# Side-chain chemistry at the surface of an ester cyclase

The site considered here, on an ester cyclase from an unclassified Chloroflexota bacterium, mixes exposed hydrophobic side chains with acidic and basic ones. A binder must cover the former without stranding the latter away from water or a partner. The starting design, an 84-residue minibinder, approaches mainly through its second helix.

Target: MMPKTNPFKSSSSSETARANHKLWLEHALAENRRELERLVATLHDDCVYEVVPSGLVFTGKDEVRNFYRGLWEGIPDVKLDLLNRIDADDCIVEQSEVYGTMSGALFGFPPSGKPVRFKVVIFFPVRDGKFVGERVYFDAAEIARQVPGAAGQLRLAR

Starting binder: MNEEKIEELERLIEEAEEIFEEGEEEIKEIYSKRLKELRKNSGEGNSEEEEDLEFEYMDALLNFQMGMNRIIWFLKQALKEAKQ

Co-folded model of the target and the binder:
Amino acid sequence: MMPKTNPFKSSSSSETARANHKLWLEHALAENRRELERLVATLHDDCVYEVVPSGLVFTGKDEVRNFYRGLWEGIPDVKLDLLNRIDADDCIVEQSEVYGTMSGALFGFPPSGKPVRFKVVIFFPVRDGKFVGERVYFDAAEIARQVPGAAGQLRLAR
Amino acid sequence: MNEEKIEELERLIEEAEEIFEEGEEEIKEIYSKRLKELRKNSGEGNSEEEEDLEFEYMDALLNFQMGMNRIIWFLKQALKEAKQ
Repeated sequence: MMPKTNPFKSSSSSETARANHKLWLEHALAENRRELERLVATLHDDCVYEVVPSGLVFTGKDEVRNFYRGLWEGIPDVKLDLLNRIDADDCIVEQSEVYGTMSGALFGFPPSGKPVRFKVVIFFPVRDGKFVGERVYFDAAEIARQVPGAAGQLRLAR
Repeated sequence: MNEEKIEELERLIEEAEEIFEEGEEEIKEIYSKRLKELRKNSGEGNSEEEEDLEFEYMDALLNFQMGMNRIIWFLKQALKEAKQ
């Protein structure tokens, strides 16, 4: 049983979680306005993005810029709705719904011109007040059901 | 064909986009005024209150964007459907 005044729930833990929350807000707001340089400024220079169901990896800010350009080319009207966020000292976990029109190819799916909606879980590891990257999970079958005839297009990471 | 409906939906989308831009500016103006008042009343040494205000602003802005984005999305889907 922990003491009534629990030192392990210290203000320093609270302060770190608040700083991470603010970093995430800056990242999300920049992403919503597609302010690419402001968005990548939230990342370390050696950042890594991984799209787990597709096995795609983007290393460093230049490749991450390409990730966002690909996202916006694949789903030009893409938006995210935040469903939940967990703020830890060394990581933010975002649960969101992604929606838009899949006008281009994205994550191994062909263009369809149809609206798509799918849930994502994104891990944002944090080091020294910046994101080390993003690890993105989604159910590829959820997307595949919305794109008829696209069975077998997904390459899963192993 | 739903030509009158299409024209009305196009008008509503344009109006919603104007409300979106104006609303973002209003949220920013409110934050700016409250920040000025906070600095005037408390001087330099109240960074925690300024940080709380900034969080409030950023949260308000994000929530407004998510709501307006969803409304505009629904209008645009209705427009696509009317054009079929």

All structures and binding effects here are computed, not measured, and may be mistaken. Each trial modifies the baseline, the best design so far. Changed positions belong to the binder, and their partners to the target.

## 1. Positions 52, 55 and 62

The changes are D to E at position 52, F to M at 55 and L to A at 62. D52 pairs with R18, F55 covers R18, H21, K22 and L25, and L62 meets W24, A28 and L29. Predicted affinity trails that of the baseline. The salt bridge disappears, M55 keeps only H21 and K22, and A62 grazes L25 and L29. These losses probably outweigh a new hydrogen bond from binder D59 to H21.

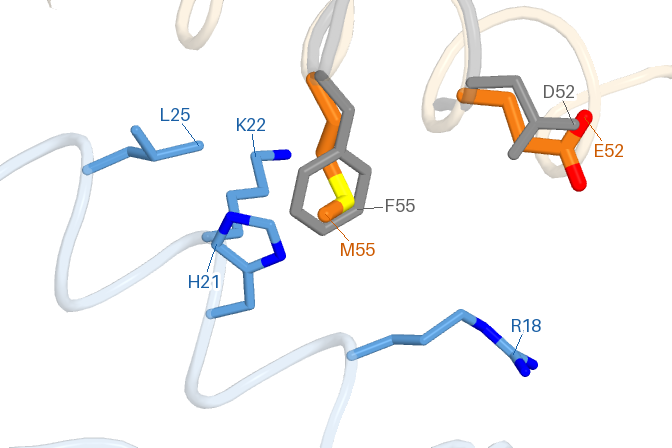
F55M and D52E near R18, H21, K22 and L25, with old side chains gray, new ones orange and target residues blue. Throughout, dashed lines are the polar contacts of just the one model drawn; the text follows the consensus of the predictions, so the two can differ.

## 2. Positions 51 and 54

E to N at position 51 accompanies E to Q at 54. E51 skims R18, while E54 forms a salt bridge with K22. The variant is predicted to bind on par with the baseline, which stays. Q54 still rests against K22 and N51 hydrogen-bonds to it, perhaps offsetting the lost charge pair.

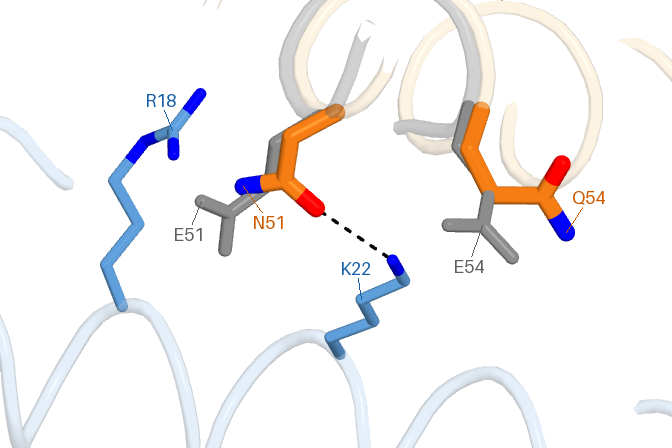
E54Q and E51N near R18 and K22.

## 3. Positions 54 and 55

E to D at position 54 shortens the partner of K22, and F to H at 55 alters the ring lying across R18, H21, K22 and L25. Swapped into the baseline, these changes severely impair predicted binding. No reliable pose emerges, so reduced reach and greater polarity are only possible causes.

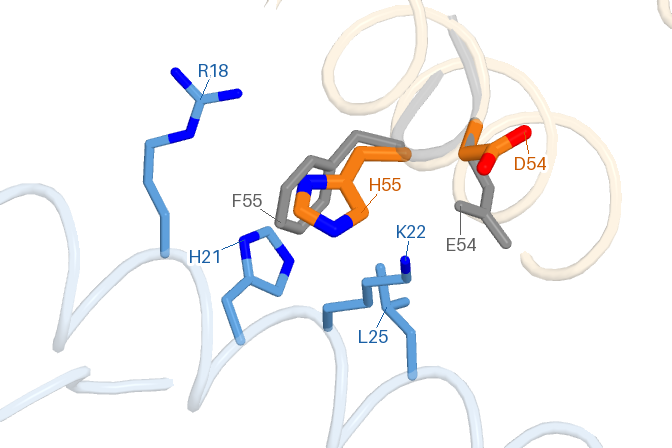
F55H and E54D overlaid on the earlier pose, near R18, H21, K22 and L25.

## 4. Positions 54, 58 and 62

E to D at position 54 joins M to L at 58 and L to Q at 62. The original residues touch K22, the L25/E26/L29 patch and the W24/A28/L29 patch, respectively. Relative to the baseline, the modelled interaction is much weaker. The binder's placement is uncertain, though an amide may suit the hydrophobic patch at 62 poorly.

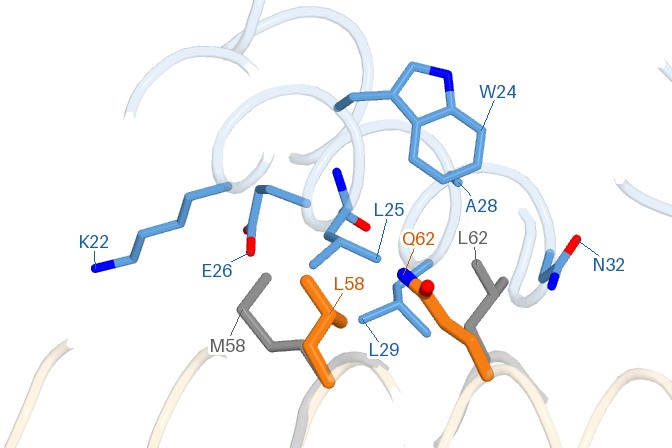
L62Q and M58L overlaid on the earlier pose, near W24, L25, A28 and L29.

## 5. Positions 51, 55 and 61

This trial makes E to L at position 51, F to V at 55 and L to I at 61. E51 skims R18, F55 spans R18, H21, K22 and L25, and L61 touches L29. The computed outcome is strongly negative for binding. With no dependable pose, contacts offer no explanation, although two added β-branched residues could strain the helix.

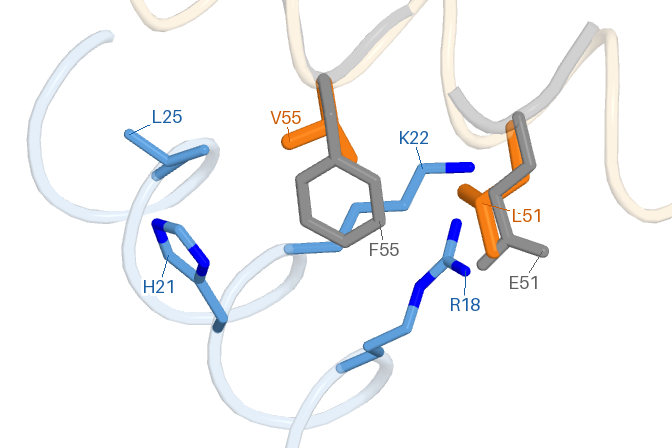
F55V and E51L overlaid on the earlier pose, near R18, H21, K22 and L25.

## 6. Positions 24 and 51

E to D at position 24 shortens the first helix's salt-bridge partner for R33, and E to K at 51 reverses a charge near R18. Once both are made, the predicted interaction is badly undermined. The pose is unresolved, but lysine beside R18 and K22 could be repulsive.

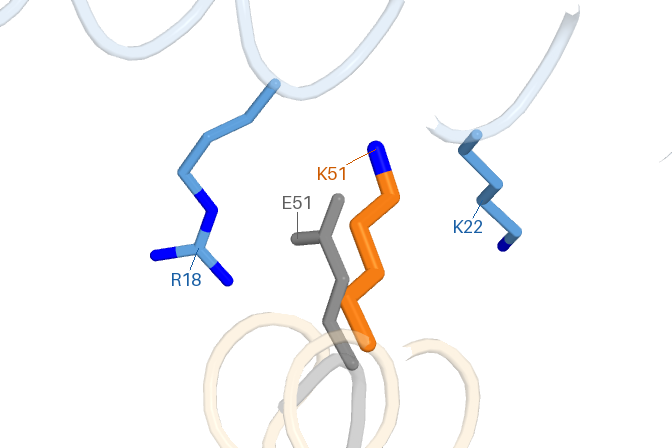
E51K overlaid on the earlier pose, near R18 and K22.

## 7. Positions 59 and 69

The changes are D to W at position 59 and N to D at 69. D59 scarcely reaches H21 and L25, and N69 leans on K79. Predicted affinity exceeds that of the baseline, and both changes are carried forward. W59 hydrogen-bonds to H21 and covers H21, W24, L25 and L82, plausibly burying exposed hydrophobic surface. D69 gains a salt bridge with K79, and binder E51 one with R18, so the credit cannot be apportioned.

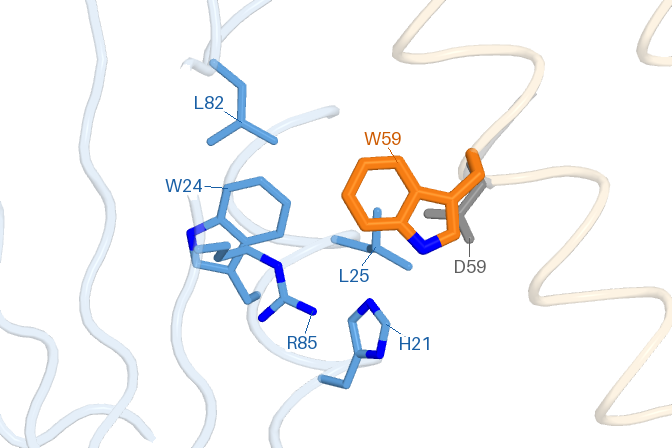
D59W near H21, W24, L25, L82 and R85.

## 8. Positions 24, 62 and 65

E to K at position 24 comes with L to F at 62 and Q to Y at 65. E24 pairs with R33, L62 meets W24, A28 and L29, and Q65 hydrogen-bonds to N32. The variant is expected to be an inferior binder to the baseline. Both rings find contacts, but K24 has no lasting partner, Y65 lacks the hydrogen bond, and binder W59 loses H21 and W24. F62 may crowd the tryptophan.

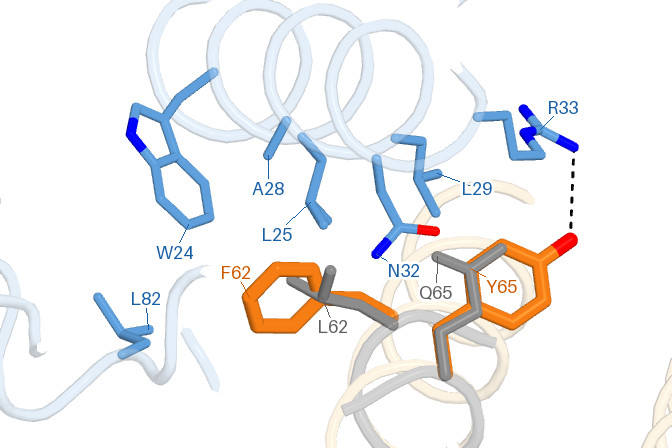
L62F and Q65Y near W24, L25, A28, L29, N32 and R33.

## 9. Positions 65, 66 and 73

This trial makes Q to M at position 65, M to I at 66 and W to E at 73. Q65 bonds to N32, M66 touches D81 and L82, and W73 covers Y99, G100 and P115. These changes greatly impair modelled binding. M65 meets N32 and R33 without hydrogen bonding, I66 makes only glancing contact, and E73 retains just Y99. Lost aromatic coverage probably contributes, as may the loss of the binder's E51 salt bridge and W59 hydrogen bond.

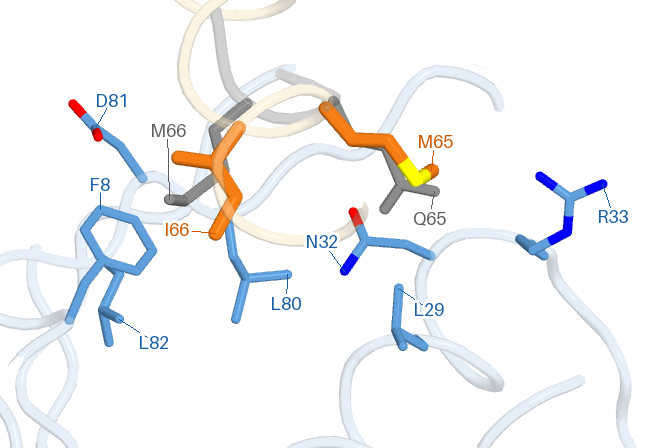
M66I and Q65M near N32, R33, L80, D81 and L82.

## 10. Positions 59 and 70

W to D at position 59 accompanies R to F at 70. W59 covers H21, W24, L25 and L82. R70 pairs with D81 and E97 and makes a backbone hydrogen bond with Y99, but sits near the like-charged R117. Relative to the baseline, the predicted interaction is weaker. D59 touches only L25. F70 keeps the backbone bond and lies against Y99 and R117, but forfeits both salt bridges. Either loss could be responsible.

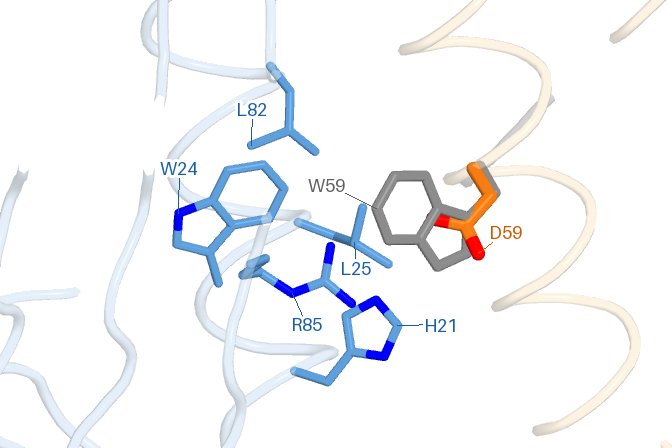
W59D near H21, W24, L25, L82 and R85.

## 11. Positions 51, 52 and 69

The changes are E to D at position 51, D to Q at 52 and D to M at 69. The first two residues pair with R18, the third with K79. The computed outcome is negative for binding. D51 bridges R18 and K22, but Q52 offers R18 only a hydrogen bond, and M69 simply rests against N32 and K79. Removing two acids from basic surroundings is the likely cost.

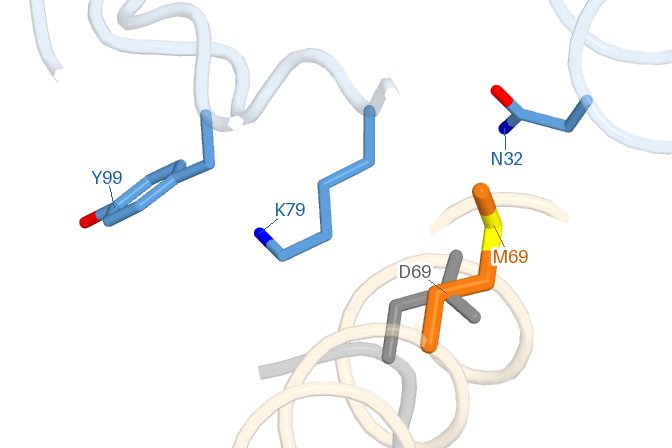
D69M near N32, K79 and Y99.

## 12. Positions 51, 58 and 70

E to L at position 51 joins M to L at 58 and R to F at 70. E51 pairs with R18, M58 spans K22, L25, E26 and L29, and R70 pairs with D81 and E97. Once these are made, the modelled interaction is heavily undermined. L51 only brushes R18, L58 keeps L25 and L29, and F70 contacts Y99. Lost salt bridges at both ends of the interface may explain this.

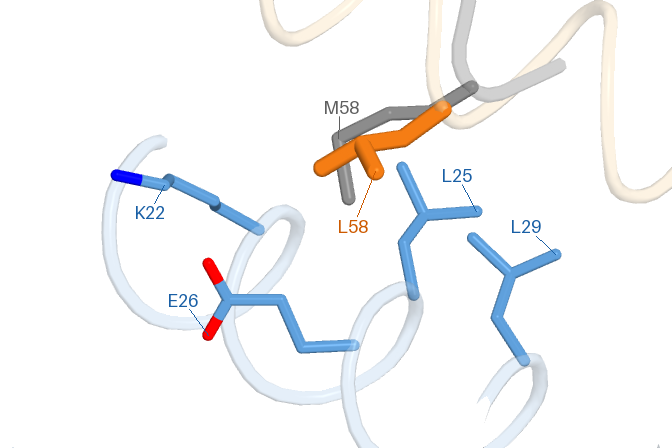
M58L near K22, L25, E26 and L29.

## 13. Positions 51 and 70

E to L at position 51 and R to F at 70 recur alone, replacing the partners of R18 and of D81 and E97. Predicted affinity falls far below the baseline's. L51 grazes K22, F70 meets Y99 and R117, and binder F55 loses R18. The previous decline therefore does not require the change at 58.

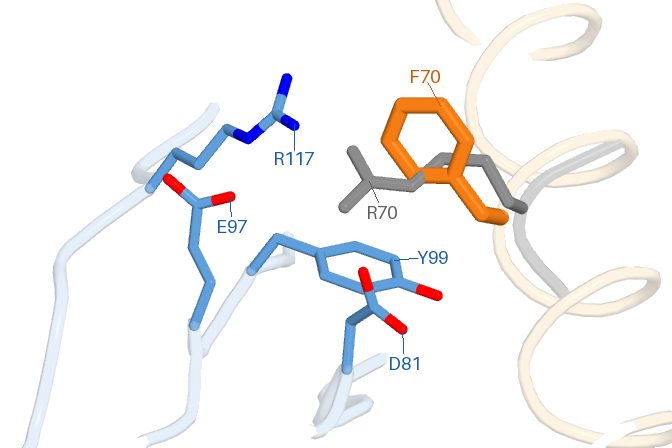
R70F near D81, E97, Y99 and R117.

## 14. Positions 51, 55 and 66

This trial makes E to L at position 51, F to I at 55 and M to Q at 66. E51 pairs with R18, F55 spans R18, H21, K22 and L25, and M66 touches D81 and L82. The variant is predicted to be a superior binder and becomes the baseline. Q66 hydrogen-bonds to the backbone of L80 and L82, plausibly satisfying exposed polar groups along the strand. L51 and I55 lie against K22, while binder E48 takes over a salt bridge with R18. No single change is isolated.

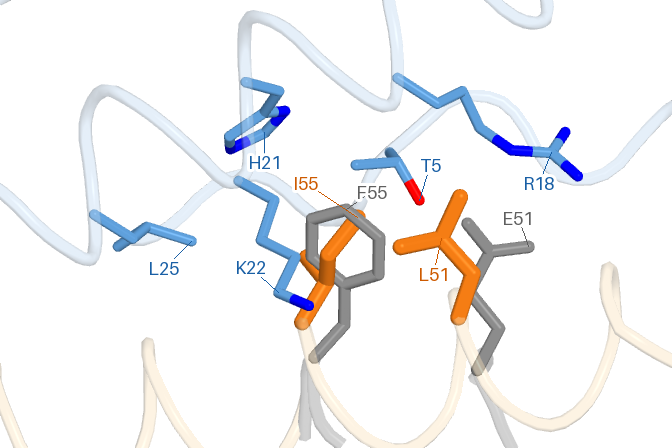
F55I and E51L near R18, H21, K22 and L25.

## 15. Positions 6 and 58

I to A at position 6 accompanies M to L at 58. I6 has no persistent partner, whereas M58 spans K22, L25, E26 and L29. These changes leave predicted binding essentially unaltered, and neither is kept. A6 remains off the interface and L58 retains L25 and L29, suggesting that this hydrophobic contact suffices.

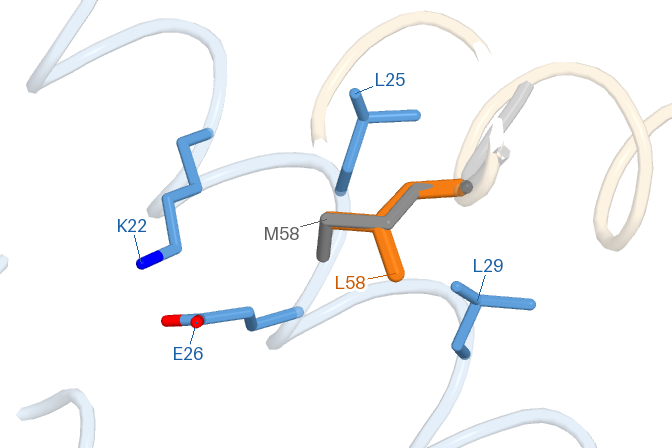
M58L near K22, L25, E26 and L29.

## 16. Positions 44 and 70

E to G at position 44 alters a loop residue without stable target contacts. R to F at 70 replaces a residue now paired with D81 alone. Relative to the baseline, the computed interaction is much weaker. F70 keeps Y99 but cannot pair with D81, and binder E48 loses R18. The missing arginine is the recurring suspect, although a more flexible loop may contribute.

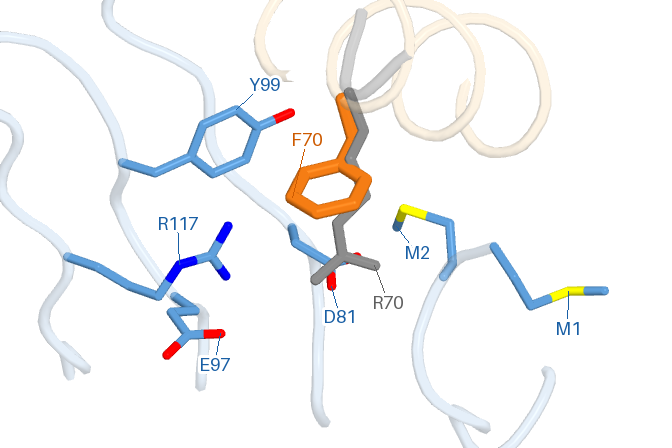
R70F near D81, E97, Y99 and R117.

## What the predictions favor

The best design comes from trial 14, carrying L51, I55, W59, Q66 and D69, and is predicted to bind better than the start.

Final binder: MNEEKIEELERLIEEAEEIFEEGEEEIKEIYSKRLKELRKNSGEGNSEEELDLEIEYMWALLNFQQGMDRIIWFLKQALKEAKQ

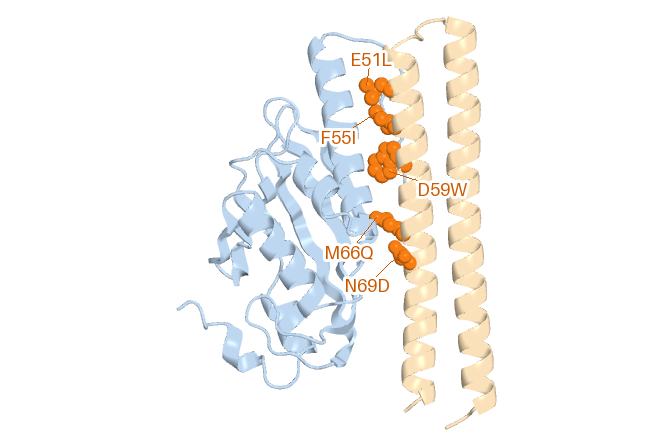
The final complex, with the target pale blue, the binder pale orange and side chains differing from the start as orange spheres.

The predictions favor a hydrophobic center: methionine or leucine at binder position 58, tryptophan at 59, and leucines at 61 and 62 over the target's W24, L25, A28 and L29. Binder W73 covers Y99 and P115, while glutamines at 65 and 66 hydrogen-bond to N32 and the strand backbone. Around these, binder acids at 24, 48, 52, 54 and 69 meet the target's R33, R18, K22 and K79, and arginine at 70 meets D81. Positions 51 and 55 accept aliphatic side chains, at least alongside Q66.

The clearest change to avoid is phenylalanine at 70, which accompanies weaker predicted binding wherever it appears. Replacing L62 or W73, shortening E54, and placing lysine at 24 or 51 also look unfavorable, though each is tested only with other changes.